The target was the glycosyl transferase family 28 C-terminal domain-containing protein from Thalassotalea.

Target sequence: MNIFVTLGTTPFPELLAEVNKLQNQTADNFVIQSVSGDLTRFNESFSYTNDIQYWYQWADIIITHAGAGSTYNLLELNKKLVLVPNTFRKDKHQLELAKYIESKNYAVVCYQLIKLQQCITKVKDYSIKKYQKVQFSGIEDIKALFQI

Starting minibinder sequence: MNFPKVMGRFLLLAERLVELSAKDGNVSEEIKGYIRKFLADVSKSYEKAKKNTDEDDEELNELVEYSSSQSYFLLMELGFSGEDINRILEKILQ

A model of the two together, with the target as the first chain:
């Protein structure tokens, strides 16, 4: 399987350590994108690419943290997604978002890094719901409020 | 960063979202609940920002980051495009 781990600029060394273990224990092809952290132990990694869409298409599974921007950008792609909320940070808002996304069945959530392989297996066979927006009648009112 | 002005603009957003969502049958009770929580959280952050005028305060920066993340979540669930959300946040963070 082709697994794309994308972290943008967010430090998440604990996730990188678990991914390193899995790339050495499984036949899966891991590619890691991160601007931060030690990438020297991965078979294939990069900080930047001119073509992120290539890696989205290459991936059978995408793994990322549970930041709001990155999560919703990936949900709109309707790809098999594993969210790993970063609970090593001070605040808990990633955990709150991850619980919401899981409750909607939009993605598999990995709460414990030791279970990352189990979450990868689950997302392969699990019928996840496609992310769909509901139109709010107040959209134009809010846009006008901020003059956009 | 001028924390009282930034938090005041988040408060303005939260207040309008509560008002407009209350009458919208397309917004789930779950999302309405998150909007009310956002208003409560931003109200507390605004009061804290008014009491501390240090433009480099780390705790206030963290509250701005939290409010930005919650705004992104709510506006996405309400059907805003990512582009429009970014423009709204730019106006708030000025």

All structures and binding outcomes here were predicted by computation, and none was measured.

## Step 1: I31Q and R87K

The predicted effect of I31Q and R87K on binding, judged against the starting design, was a reduction. In binder helix 2, I31 had grazed target Y100, whereas glutamine made no lasting contact. In helix 4, lysine kept the arginine's packing on target I148. The polar replacement for I31 may have been the cost, but the mutations were not separated. The starting design remained the incumbent.

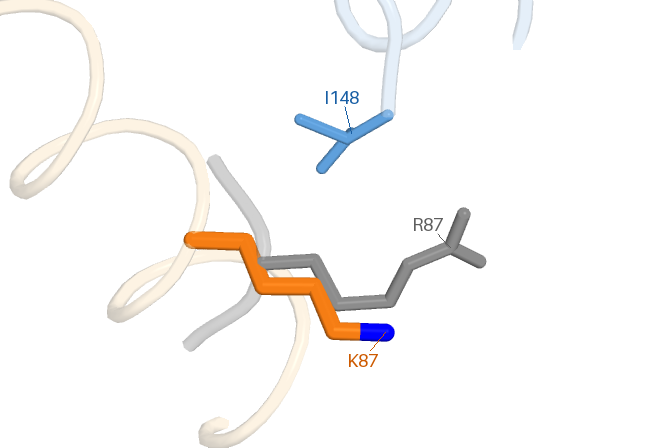
Binder R87K beside target I148, with the old side chain gray, the new one orange and the target blue. These views use one predicted model apiece and draw its polar contacts as dashes; a bond that most other predictions lack is treated as absent in the text.

## Step 2: L63D and S81T

In the presence of L63D and S81T, modelled binding appeared enhanced, and both were carried forward. Binder position 63, in helix 3, had no stable target contact as leucine or aspartate. Loop position 81 only brushed target K133 as either serine or threonine. The contacts did not explain the gain.

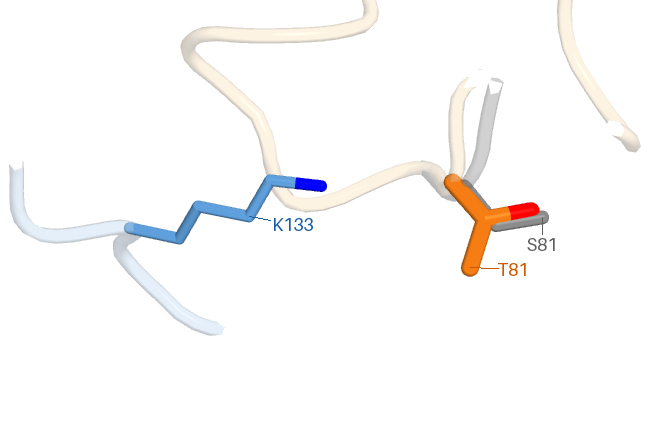
Binder S81T beside target K133.

## Step 3: L20V and E77F

Prediction placed L20V with E77F far below the incumbent. In binder helix 1, L20 had reached target F136, G138, D141 and I142, while the shorter valine kept only F136. In helix 3, E77 had hydrogen-bonded to target Y72 and Y100. Phenylalanine lay against target L97, Y100 and Y131 but could not replace those bonds. Either loss could have outweighed a new salt bridge from binder R16 to target D141.

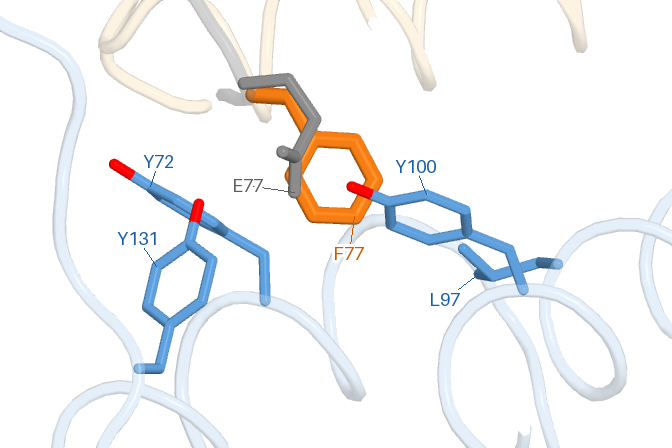
Binder E77F among target Y72, L97, Y100 and Y131.

## Step 4: D24E and Y66A

The computed effect of D24E and Y66A was about neutral, so the incumbent stayed. At binder loop position 24, glutamate still packed on target F136 and hydrogen-bonded to S137, but lost the bond to that serine's backbone. In helix 3, alanine retained the tyrosine's contact with target H93 without its hydrogen bond to E96. Neither lost bond seemed essential, although new packing by binder N26 and Q70 may have compensated.

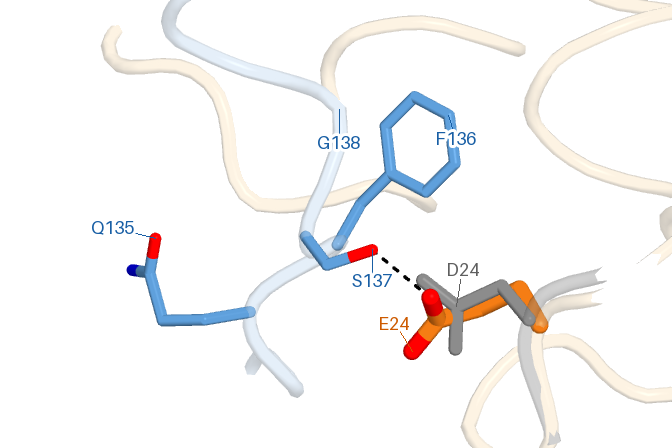
Binder D24E with target Q135, F136, S137 and G138.

## Step 5: N26S and L78K

With N26S and L78K, predicted binding appeared greatly diminished. Binder loop position 26 stayed at the margin, near target Q135. In helix 3, K78 kept the leucine's packing on target F136 and added a backbone hydrogen bond to it, but binder L17 lost that ring, and Y66 and M76 each lost a hydrogen bond. A charge may have been poorly suited to this hydrophobic cluster.

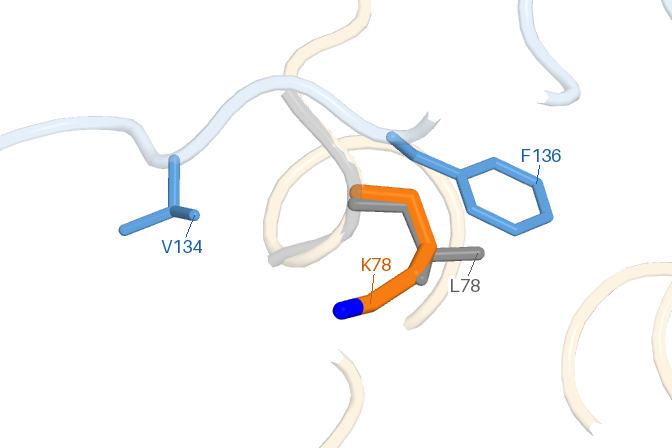
Binder L78K beside target V134 and F136.

## Step 6: Y34W and F73V

Modelling put Y34W with F73V below the incumbent. Tryptophan at binder position 34, in helix 2, rested on target Y100 as tyrosine had. In helix 3, F73 had spanned target Y72, L97 and Y100, and valine no longer reached Y100. Reduced coverage of this aromatic patch was a plausible cause, though the bulkier tryptophan could also have contributed.

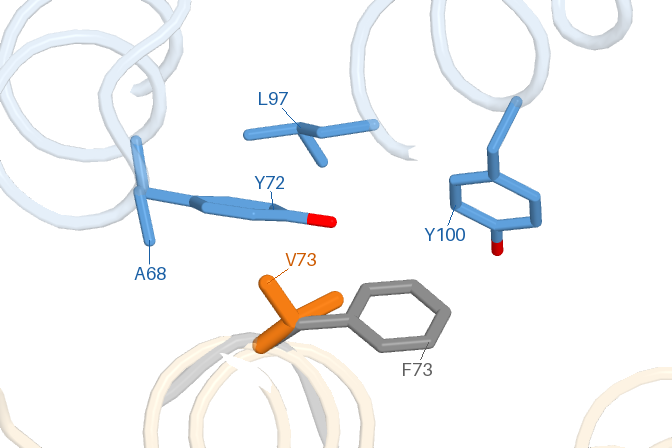
Binder F73V among target A68, Y72, L97 and Y100.

## Step 7: N26Y and F73P

The expected effect of N26Y and F73P on binding was a large reduction. Binder position 26 lost its faint contacts with target V134 and Q135. P73 still met target Y72, L97 and Y100, but binder E77 lost its hydrogen bond and packing with target Y72 and gained a bond to Y106. Proline lacks a backbone amide hydrogen and may have distorted helix 3.

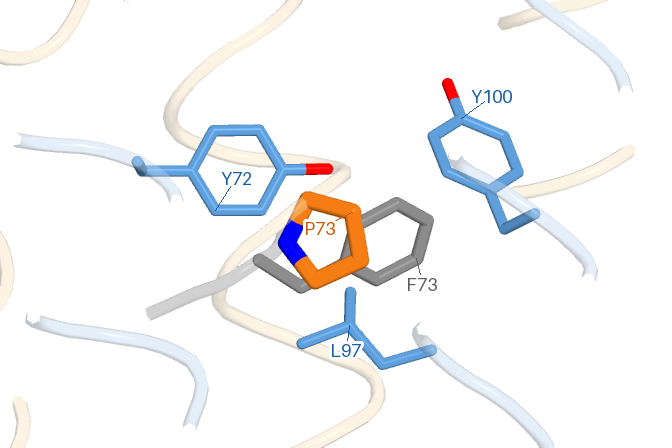
Binder F73P with target Y72, L97 and Y100.

## Step 8: I31Y and L78I

In the presence of I31Y and L78I, computed binding appeared much weaker. Binder I31 packed against target Y100 in this incumbent, and tyrosine lost that contact. I78 stayed on target F136, but binder F80 came away from it. A large ring at 31 or a beta-branched residue at 78 may have disturbed the fit.

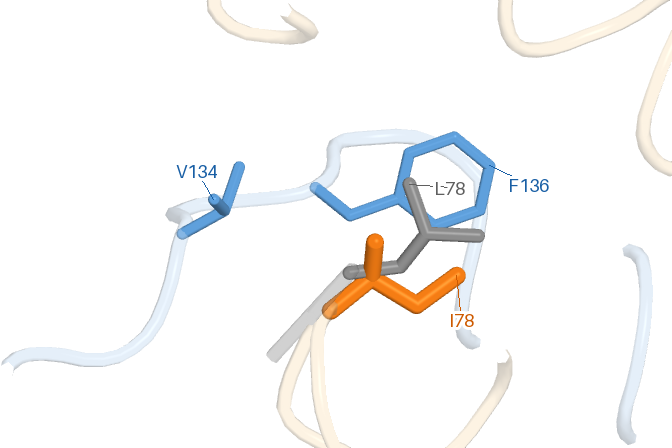
Binder L78I beside target V134 and F136.

## Step 9: E30A and K91R

Prediction ranked E30A with K91R far below the incumbent. In binder helix 2, E30 had packed against target Y100 and formed a salt bridge with K104, and alanine did neither. In helix 4, R91 preserved the lysine's contacts with target F146 and I148 and added a hydrogen bond to the Q147 backbone. Losing the glutamate therefore seemed the likelier cause.

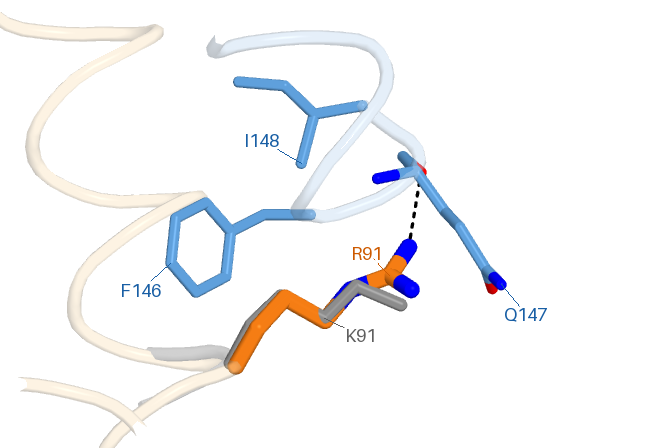
Binder K91R with target F146, Q147 and I148.

## Step 10: Y34H and Y66G

The modelled effect of Y34H and Y66G was a large reduction in binding. Binder H34 only skimmed target Y100, where tyrosine had packed. G66 kept little contact with target H93 and no hydrogen bond to E96. Since alanine at 66 had been tolerated in step 4, weaker packing or glycine's tendency to loosen helices was a better explanation than the missing bond.

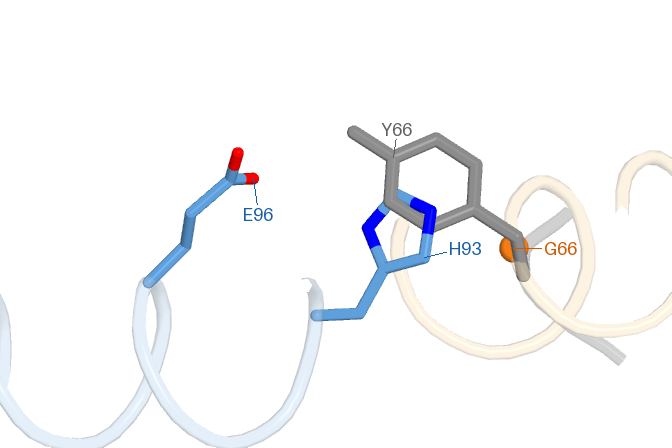
Binder Y66G beside target H93 and E96.

## Step 11: E30L and D84I

With E30L and D84I, predicted binding appeared diminished. Binder L30 lost the salt bridge to target K104 and only grazed Y100. In helix 4, I84 still packed against target K143 and I148 but lost the aspartate's salt bridge to K143. Hydrophobic side chains were apparently poor substitutes opposite one or both lysines.

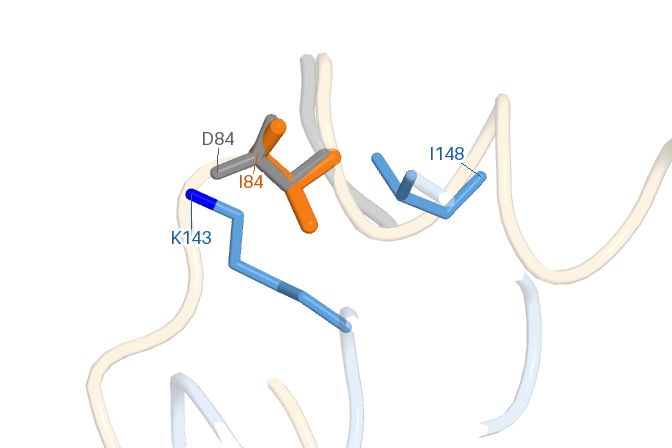
Binder D84I beside target K143 and I148.

## Step 12: D24I and E77A

Modelling placed D24I with E77A far below the incumbent. Binder I24 lay against target F136 and S137 without the aspartate's hydrogen bonds. A77 lost the bonds to target Y72 and Y100, leaving only glancing contact with Y72 and V134. Together with step 3, this suggested that binder E77 was hard to replace.

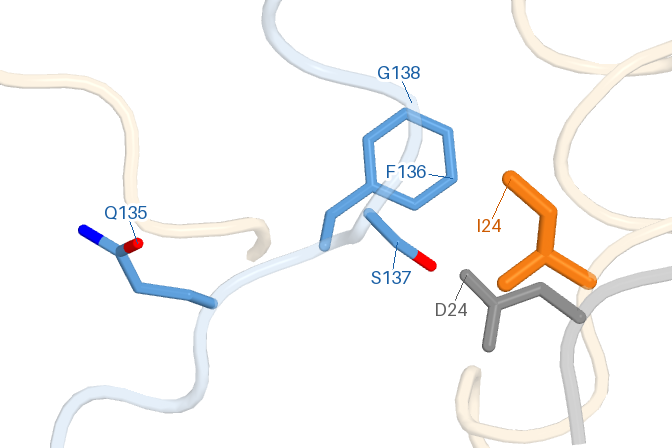
Binder D24I with target Q135, F136, S137 and G138.

## Step 13: D24F and Y72V

The predicted effect of binder mutations D24F and Y72V was roughly neutral, and neither was kept. F24 traded the hydrogen bonds to target S137 for packing on S137 and G138. In helix 3, binder Y72 had covered target A68, G69 and Y72, while valine reached only A68. Both positions seemed tolerant, which pointed further toward E77A as the problem in step 12.

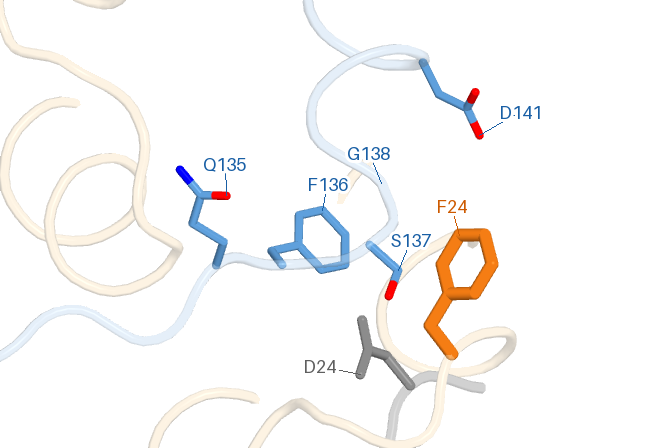
Binder D24F with target Q135, F136, S137, G138 and D141.

## Step 14: N52S and I85V

In the presence of N52S and I85V, computed binding appeared enhanced, and this design became the incumbent. Neither binder position, 52 in a loop or 85 in helix 4, held a target contact before or after. Binder Y66 even lost its hydrogen bond to target E96, so the contacts left the improvement unexplained.

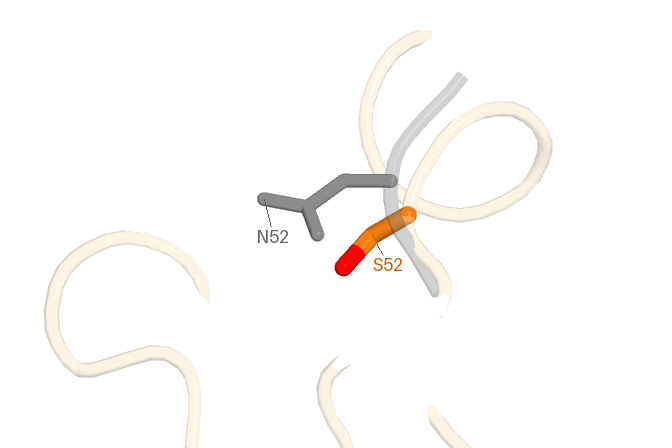
Binder N52S, with no target residue close enough to draw.

## Step 15: L12M and E77D

Prediction put L12M with E77D far below the new incumbent. In binder helix 1, methionine kept the leucine's contact with target L145. D77 still hydrogen-bonded to target Y72 and Y100 and gained a backbone bond with V134, but stopped packing against Y72. Glutamate's extra length may thus have mattered along with its charge, although a cost from M12 could not be excluded.

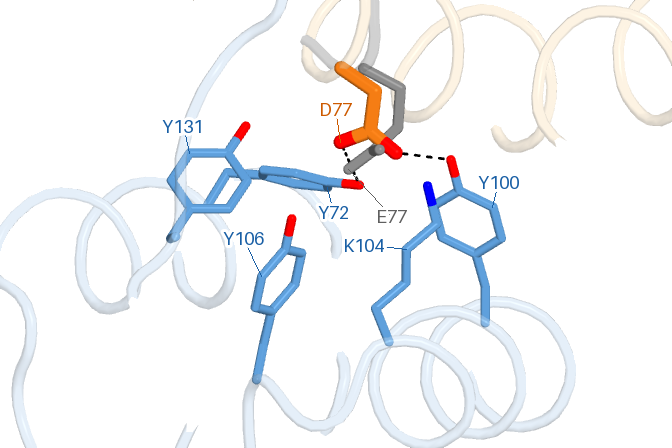
Binder E77D among target Y72, Y100, K104, Y106 and Y131.

## Step 16: L13V and E77N

The computed effect of L13V and E77N on binding was a large reduction. In binder helix 1, L13 had bridged target I142 and F146, and valine reached only F146. The short, neutral N77 kept a hydrogen bond and packing with target Y72 but lost Y100 altogether. Reduced reach at either site could have accounted for the drop.

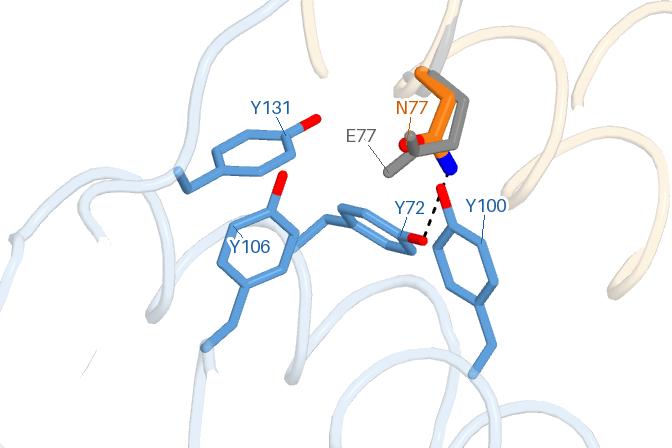
Binder E77N among target Y72, Y100, Y106 and Y131.

## Step 17: F38M and D41N

With F38M and D41N, modelled binding appeared enhanced, and both joined the incumbent. Neither position in binder helix 2 made a steady target contact before or after. Binder Y66, however, gained packing on target K92 and E96 and recovered its hydrogen bond to E96. An indirect adjustment of the helices was possible, though steps 4 and 14 argued against crediting that bond alone.

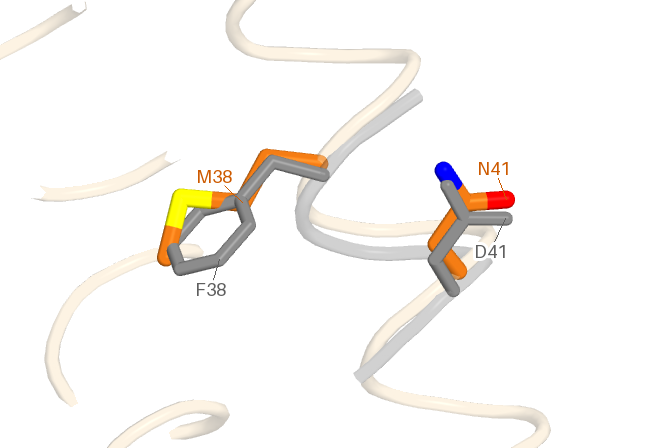
Binder F38M and D41N, with no target residue close enough to draw.

## Step 18: E62D and M76H

Modelling ranked E62D with M76H, both in binder helix 3, below the incumbent. D62 lost a faint contact with target K90. H76 retained the methionine's packing on target Y72 and its backbone hydrogen bond to Y131. However, binder I31, Y72 and F73 lost packing on target Y100, Y72 and H93 respectively, suggesting a looser fit nearby.

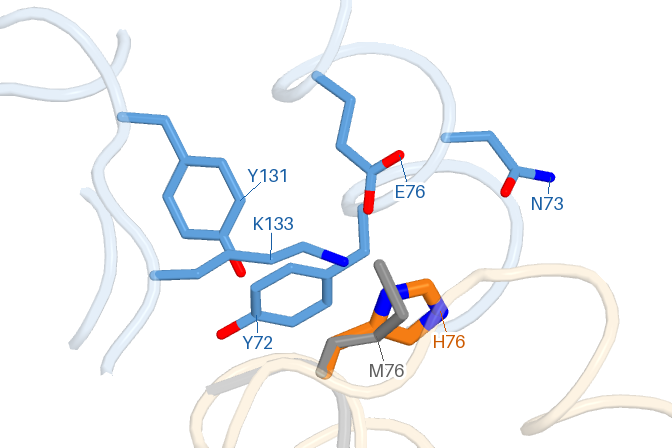
Binder M76H with target Y72, N73, E76, Y131 and K133.

## The final design and what the target wanted

The best design came from step 17 and was predicted to bind far better than the start. It carried L63D, S81T, N52S, I85V, F38M and D41N.

Final sequence: MNFPKVMGRFLLLAERLVELSAKDGNVSEEIKGYIRKMLANVSKSYEKAKKSTDEDDEELNEDVEYSSSQSYFLLMELGFTGEDVNRILEKILQ

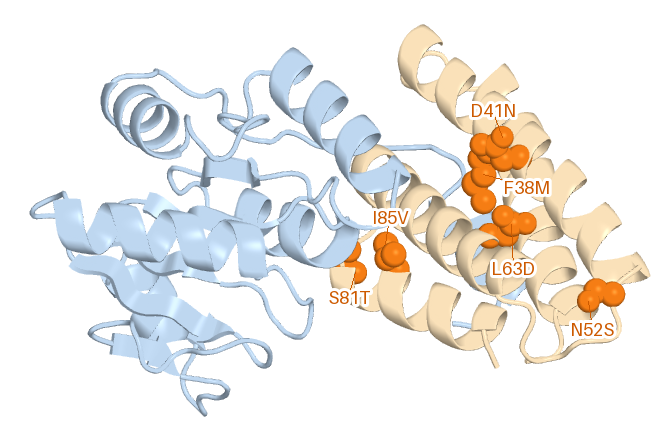
The final complex, with the target pale blue, the binder pale orange and side chains that differ from the start as orange spheres.

All gains came from positions with little or no target contact, and mutations always came in pairs, so preferences at single positions remained inferences.

Around target Y72, L97 and Y100, the predictions favored glutamate at binder position 77, long enough to pack against and hydrogen-bond to both tyrosines. Every design that replaced it fared far worse. They also favored keeping binder F73, I31 and Y34 against target Y100, and acidic residues at 30 and, less certainly, 84, facing target K104 and K143.

Along target F136, I142, L145 and F146, the predictions favored hydrophobic side chains, with leucines retained at binder positions 12, 13, 20 and 78. Binder L17, F80, I88 and I92 completed that surface but were never varied, while positions 24, 66 and 72 tolerated some change. The favored designs avoided shortening the central packing residues, removing the salt bridges, placing a charge or beta branch at 78, and putting proline or glycine into helix 3.